The starting design is a 63-residue, three-helix minibinder against D-octopine dehydrogenase from Pseudomonas aeruginosa. All complexes here are modelled, so the structures and binding outcomes are predictions rather than measurements.

Target sequence: MEIGFSCITAVIHPAPALMNAGWIESTGGDFFFYRQGMSRAVVDVMEGVDRERLAIAERYGFALPSTLALMNAYYHARFTSLADFARHSTEHNHTKMTPASLRHRFIAQDVPYVLVPWYELGRKAGIEARTIQSLIQLASLVHNENYLETGRTLRKLGLQQEDREGILAAAGDSQRAQPLRHAGYATAHC

Starting binder: SISKEDRLAIILLLMILMGYPIGDDFDEEEEEFIDKLIDSDLSPEELQKAVQKFFMEKAQRQQ

Modelled complex:
Amino acid sequence: MEIGFSCITAVIHPAPALMNAGWIESTGGDFFFYRQGMSRAVVDVMEGVDRERLAIAERYGFALPSTLALMNAYYHARFTSLADFARHSTEHNHTKMTPASLRHRFIAQDVPYVLVPWYELGRKAGIEARTIQSLIQLASLVHNENYLETGRTLRKLGLQQEDREGILAAAGDSQRAQPLRHAGYATAHC
Amino acid sequence: SISKEDRLAIILLLMILMGYPIGDDFDEEEEEFIDKLIDSDLSPEELQKAVQKFFMEKAQRQQ
Repeated sequence: MEIGFSCITAVIHPAPALMNAGWIESTGGDFFFYRQGMSRAVVDVMEGVDRERLAIAERYGFALPSTLALMNAYYHARFTSLADFARHSTEHNHTKMTPASLRHRFIAQDVPYVLVPWYELGRKAGIEARTIQSLIQLASLVHNENYLETGRTLRKLGLQQEDREGILAAAGDSQRAQPLRHAGYATAHC
Repeated sequence: SISKEDRLAIILLLMILMGYPIGDDFDEEEEEFIDKLIDSDLSPEELQKAVQKFFMEKAQRQQ
């Protein structure tokens, strides 16, 4: 079971996977992803991603819950920090949970499908999301792929506008925004 | 009030910013939910709560 269904997996998964890449490759993932892989420095990067996400959301008018708040709500828990969660969650430390290789959805899905759109929304709103950008660049190098081009860019999502008001205004009085149901997502139809 | 197209854009922004991986297509449940929300009179704040609730409930059912 994907416990937590990790409502915010792109905060939780890419940073520890990328920052422990050598450990993953050398051991086949034979360590505890949370208790061992999410050291203080790794958690600092994870928290940087979440701060950037929340700052971007604020620029678009949304006061979203932090990743920690969402995890506490979902698990009915009271962890005081992501570090506390990583160290003490029995559910996430029951098994090692570490990917066996770097070609794993923790990177190959979360980076192009979530971090890339966050980065582009931030750039459009004037937020320099350096932590998110760094993870996208590392993932791109590790996978020999330009995720800023192949990922779910605002252009591919049909959300390319010059500003926040432009995005909402382009959604205006017409039905054209529905490409998400018929065309905007069709290029890689499963 | 907010047009259907504006509601769709708001719903997409919320999905993205909450970390939902928007793939190439929505599945049937997602389409039904989005259609219902587009037709609603919900405020942006109410849309946020509805989107969050939907995704939390969907995650629990897919266990």

Helix 1 lies along a largely hydrophobic surface. Binder I10 and L14 rest on target F62, L13 on target L121 and I167, and M18 on target L64, while binder I16 and L17 make backbone hydrogen bonds to target W118 and R53, respectively. In the following loop, binder D24 forms a salt bridge with target R152. Helix 3 reaches target A63, L64 and Y74.

## Mutant 1: D35Y

Binder D35, in helix 2, has no lasting contact with the target. D35Y, when placed in the starting design, unfavorably shifts predicted binding. The tyrosine lies against target T187, an added contact that does not explain the decline. D35 stays.

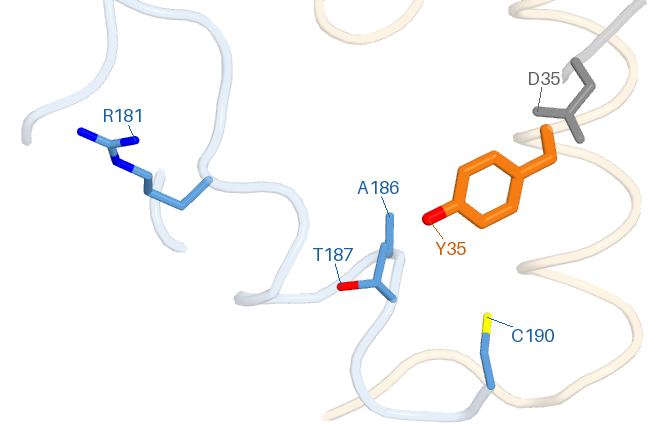
D35Y near target R181, A186, T187 and C190, with the old side chain gray, the new one orange and target residues blue. Dashes in these pictures mark polar contacts in a single prediction; the text counts only contacts that most of the models share.

## Mutant 2: F55M

Binder F55, in helix 3, makes no consistent target contact. The F55M variant looks like a better binder than the starting design in the predictions. Methionine meets target C7, and binder Q52 gains contact with target L70. A flexible side chain may fit where the rigid ring cannot. F55M is carried forward.

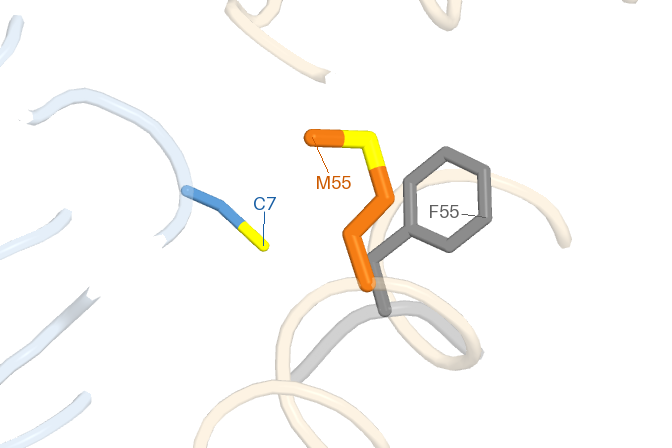
F55M beside target C7.

## Mutant 3: G19I

Binder G19, just past helix 1, grazes target V114 and W118. The predicted call on G19I: far worse than the best design so far. No reliable bound arrangement emerges, so there are no new contacts to read. The turn may need glycine's small size or backbone freedom, and G19 is retained.

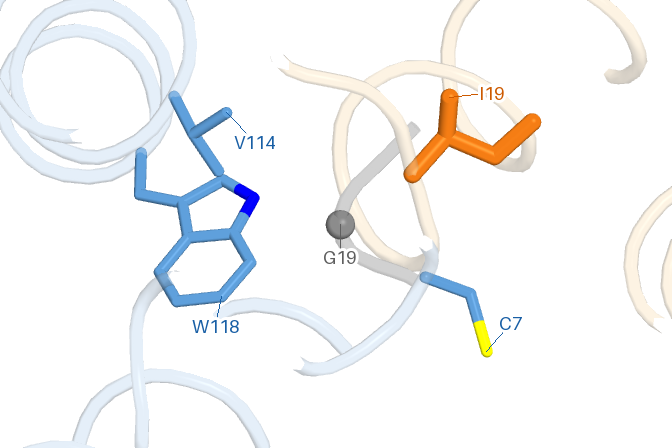
G19I with target C7, V114 and W118.

## Mutant 4: Y20M

Binder Y20, in the same loop, brushes target C7. Predicted affinity for the Y20M variant goes down. Methionine only skims target Y113 and V114. Binder I22 gains a backbone hydrogen bond with target Y113, but binder G23 loses its own to target R152. The tyrosine, which stays, may help shape the loop.

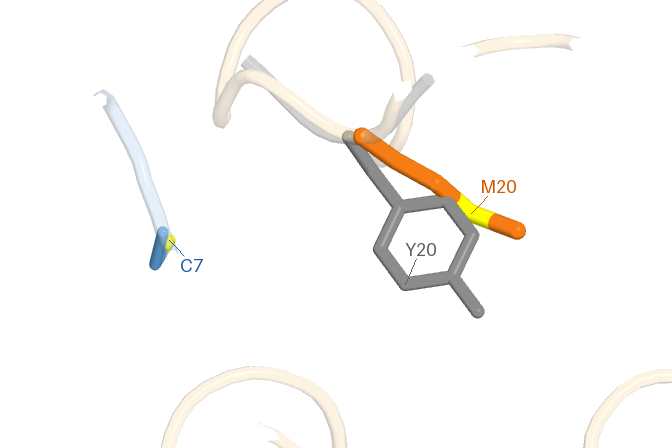
Y20M next to target C7.

## Mutant 5: D6E and G23N

Binder D6, in helix 1, rests on target A170, and loop residue G23 makes a backbone hydrogen bond to target R152. Versus the best design so far, the D6E/G23N variant is predicted to be the weaker binder. The binder moves, leaving E6 scarcely touching A170 and N23 against target Y113. Binder I22 bonds to the Y113 backbone, and both backbone bonds to R152 disappear. That loss is a plausible cause, though neither mutation is tested alone. Both are dropped.

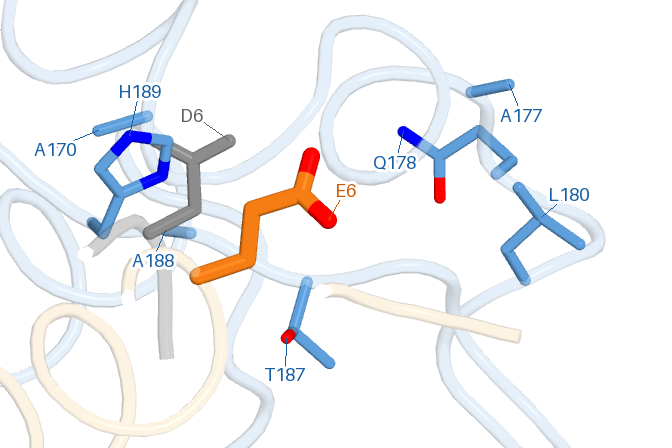
D6E with target residues including A170, A177, Q178 and L180.

## Mutant 6: Y20I

This mutation replaces binder Y20, with its light touch on target C7, by a branched side chain. Y20I, when placed in the best design so far, unfavorably shifts modelled binding. Isoleucine just reaches target Y113 and V114, binder P21 slides from Y113 to V114, and binder I10 leaves target A170. Both aliphatic replacements rearrange the loop's contacts, suggesting a structural role for tyrosine. Y20 remains.

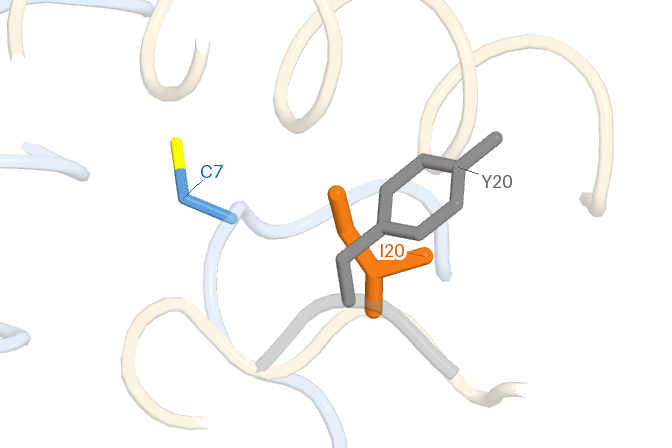
Y20I alongside target C7.

## Mutant 7: M18G

Binder M18, at the end of helix 1, nestles against target L64, P65 and L70. The M18G variant looks like a far worse binder than the best design so far in the predictions. Those contacts vanish and the binder shifts, losing the hydrogen bonds from its L17 to target R53 and its Q48 to target A63. Methionine probably anchors this end, and glycine may also loosen the helix. M18 is kept.

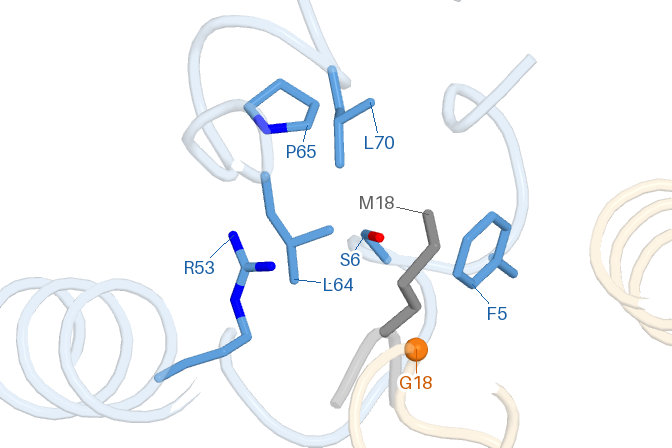
M18G among target residues including R53, L64, P65 and L70.

## Mutant 8: L13I

Binder L13, in helix 1, contacts target F62, L121 and I167. The predicted call on L13I: better than the best design so far. The binder resettles, with isoleucine keeping L121 and meeting target Y60 in place of the other two. Branching nearer the backbone may suit the shape of this hydrophobic site. L13I joins F55M.

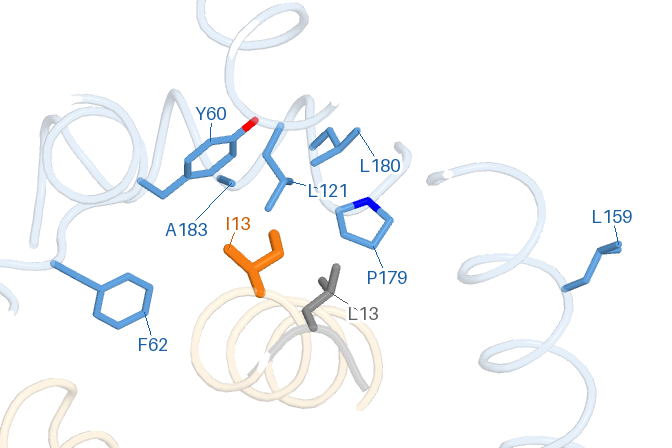
L13I with target residues including Y60, F62, L121 and L159.

## Mutant 9: I16V and M18R

In helix 1, binder I16 touches target P117 and makes a backbone hydrogen bond to W118, while binder M18 lies on target L64. Predicted affinity for the I16V/M18R variant goes down sharply. The complex cannot be modelled with confidence. Arginine brings charge to a nonpolar patch and valine offers less bulk, so either or both could be responsible. Neither is adopted.

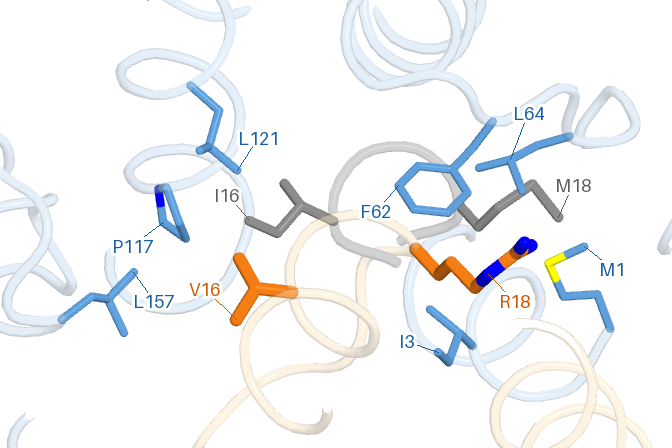
I16V and M18R with target residues including F62, L64, P117 and L121.

## Mutant 10: I22L and D35R

Binder loop residue I22 leans on target L157 and makes a backbone hydrogen bond to R152, while binder D35 has no regular partner. Versus the best design so far, the I22L/D35R variant is expected to be about an equally good binder. Despite a shift in placement, leucine keeps both interactions, and arginine only grazes target H189, which may explain the tie. It also hints that lost negative charge alone does not account for D35Y. The pair is not carried forward.

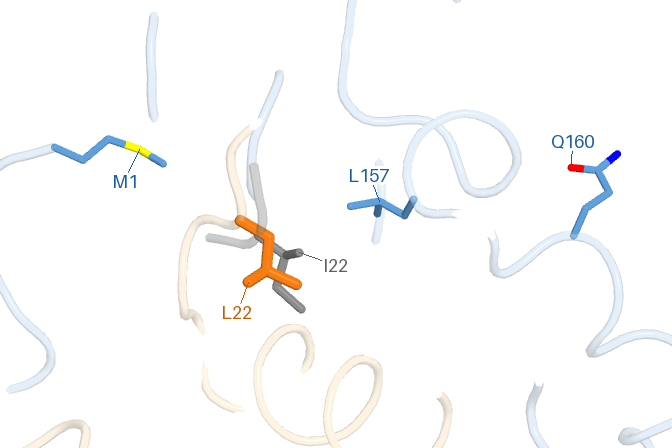
I22L near target M1, L157 and Q160.

## Mutant 11: K36R

Binder K36, in helix 2, has no persistent target contact. K36R, when placed in the best design so far, leaves predicted binding about where it was. The binder shifts, but arginine finds no partner either, as seems reasonable for a like-charged swap outside the interface. K36 stays.

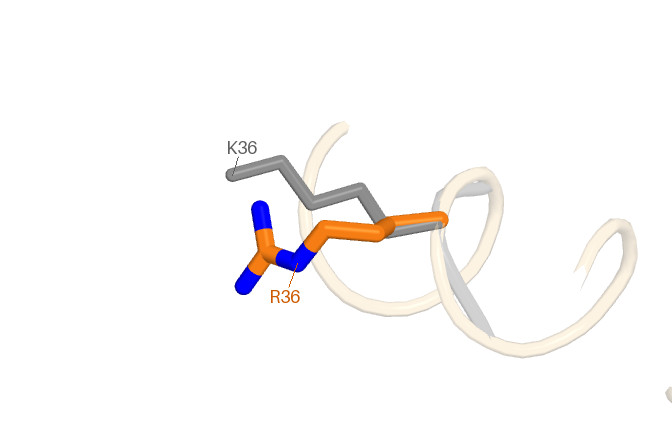
K36R, with the old binder overlaid on the new pose and no target residue close enough to draw.

## Mutant 12: E31P

Binder E31, also in helix 2, does not steadily engage the target. As modelled, the E31P variant looks like a worse binder than the best design so far. Proline makes no lasting contact either, but the binder moves: its A59 meets target Y74 and its G23 loses the bond to target R152. Proline may distort the helix and disturb the preceding loop. E31 is retained.

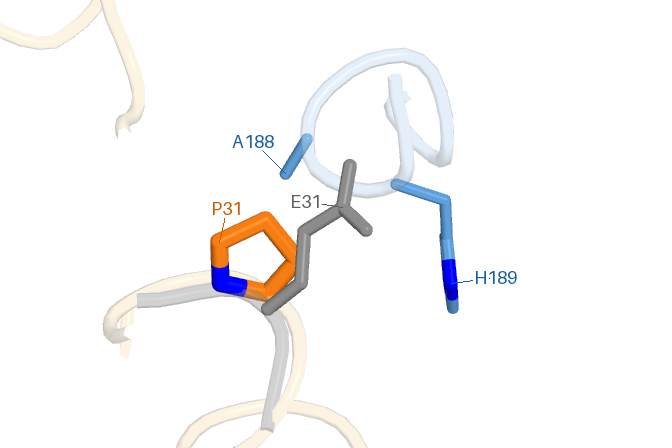
E31P near target A188 and H189, with the old binder overlaid on the new pose.

## Mutant 13: I2Q and Q48W

Binder I2, near the N-terminus, lacks a stable target contact, and Q48, in helix 3, rests on target L64. Predicted affinity for the I2Q/Q48W variant goes up. Glutamine touches target A170 and hydrogen-bonds to its backbone, while tryptophan covers target L64 and P65. As the binder resettles, its R7 also bonds to the A170 backbone, its I10 reaches target I167 and its P44 meets target F62. The gain could come from the polar bonds, the broader packing or both. The mutations go forward together.

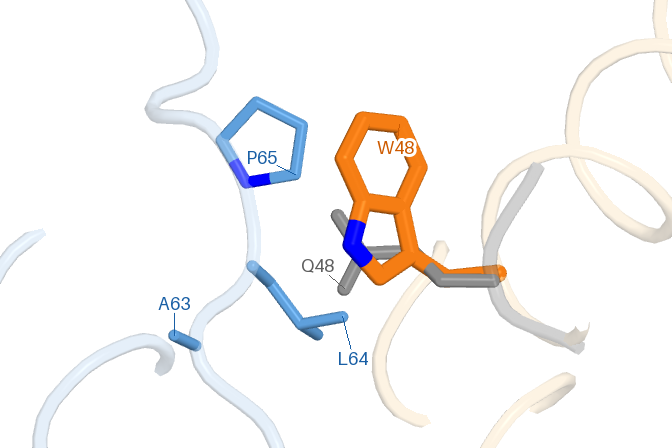
Q48W by target A63, L64 and P65, with the old binder overlaid on the new pose.

## Mutant 14: L14I and Q63S

Binder L14, in helix 1, presses on target F62, and the binder's terminal Q63 now has no steady partner. Versus the best design so far, the L14I/Q63S variant is predicted to be much the weaker binder. Isoleucine still meets F62 and serine remains free, but the binder shifts. Its R7 loses the bond to target A170, and its I10 leaves target F62 and I167, although its I16 and L17 gain packing. Location makes L14I the likelier cause, but it is not tested alone. Both are discarded.

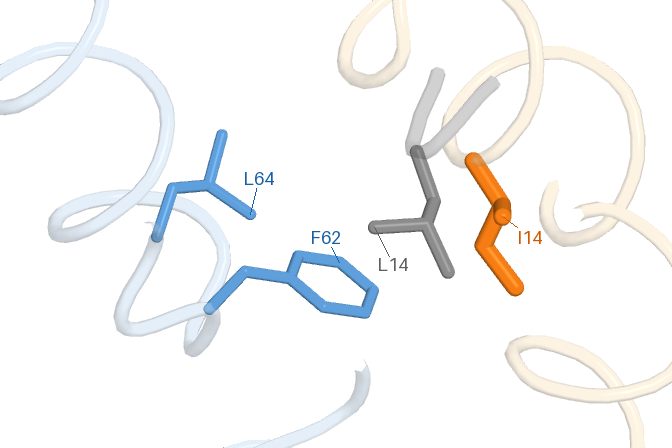
L14I beside target F62 and L64.

## Mutant 15: A59G

Binder A59, in helix 3, lightly touches target I3. The predicted call on A59G: essentially no difference from the best design so far. Glycine gives up that contact, which probably contributes little. A59 stays.

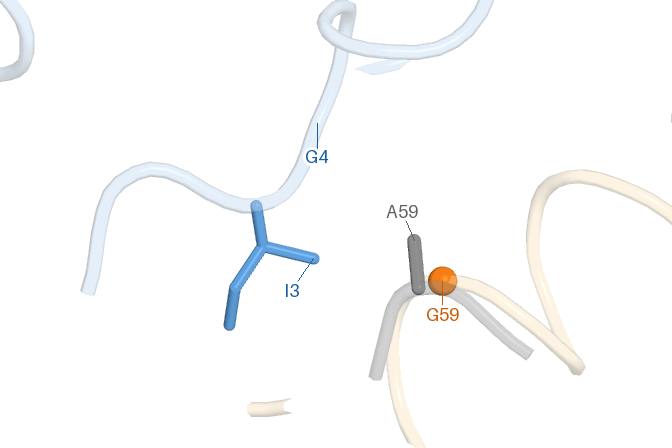
A59G near target I3 and G4.

## What this target wants

The best design overall carries I2Q, L13I, Q48W and F55M. It is predicted to bind far better than the start, with a confidently modelled interface.

Final binder: SQSKEDRLAIILILMILMGYPIGDDFDEEEEEFIDKLIDSDLSPEELWKAVQKFMMEKAQRQQ

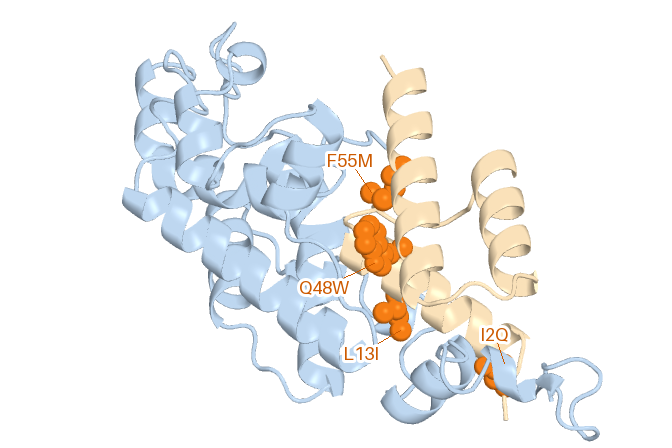
The whole final complex, with the target pale blue, the binder pale orange and side chains that differ from the start as orange spheres.

The predictions favor a hydrophobic face on helix 1: binder I10 and L14 on target F62, I13 among target Y60, L121 and I167, I16 and L17 around target P117 and W118, and M18 on target L64 and L70. Shape appears to matter, since leucine-to-isoleucine helps at position 13 but accompanies a large decline at 14.

In the binder's loop, they favor glycine at 19, tyrosine at 20 and an aliphatic residue at 22, with target R152 held by backbone bonds from 22 and 23 and a salt bridge from D24. On helix 3, they favor flexible M55 against target C7. Aromatic W48 over target L64 and P65 and polar Q2 at the target A170 backbone are supported only as a pair.

The predictions argue against bulk at binder position 19, glycine at 18, and the pairs I16V/M18R, L14I/Q63S and D6E/G23N. Helix 2 yields no gains in these mutants, and proline at 31 and tyrosine at 35 both lower predicted affinity.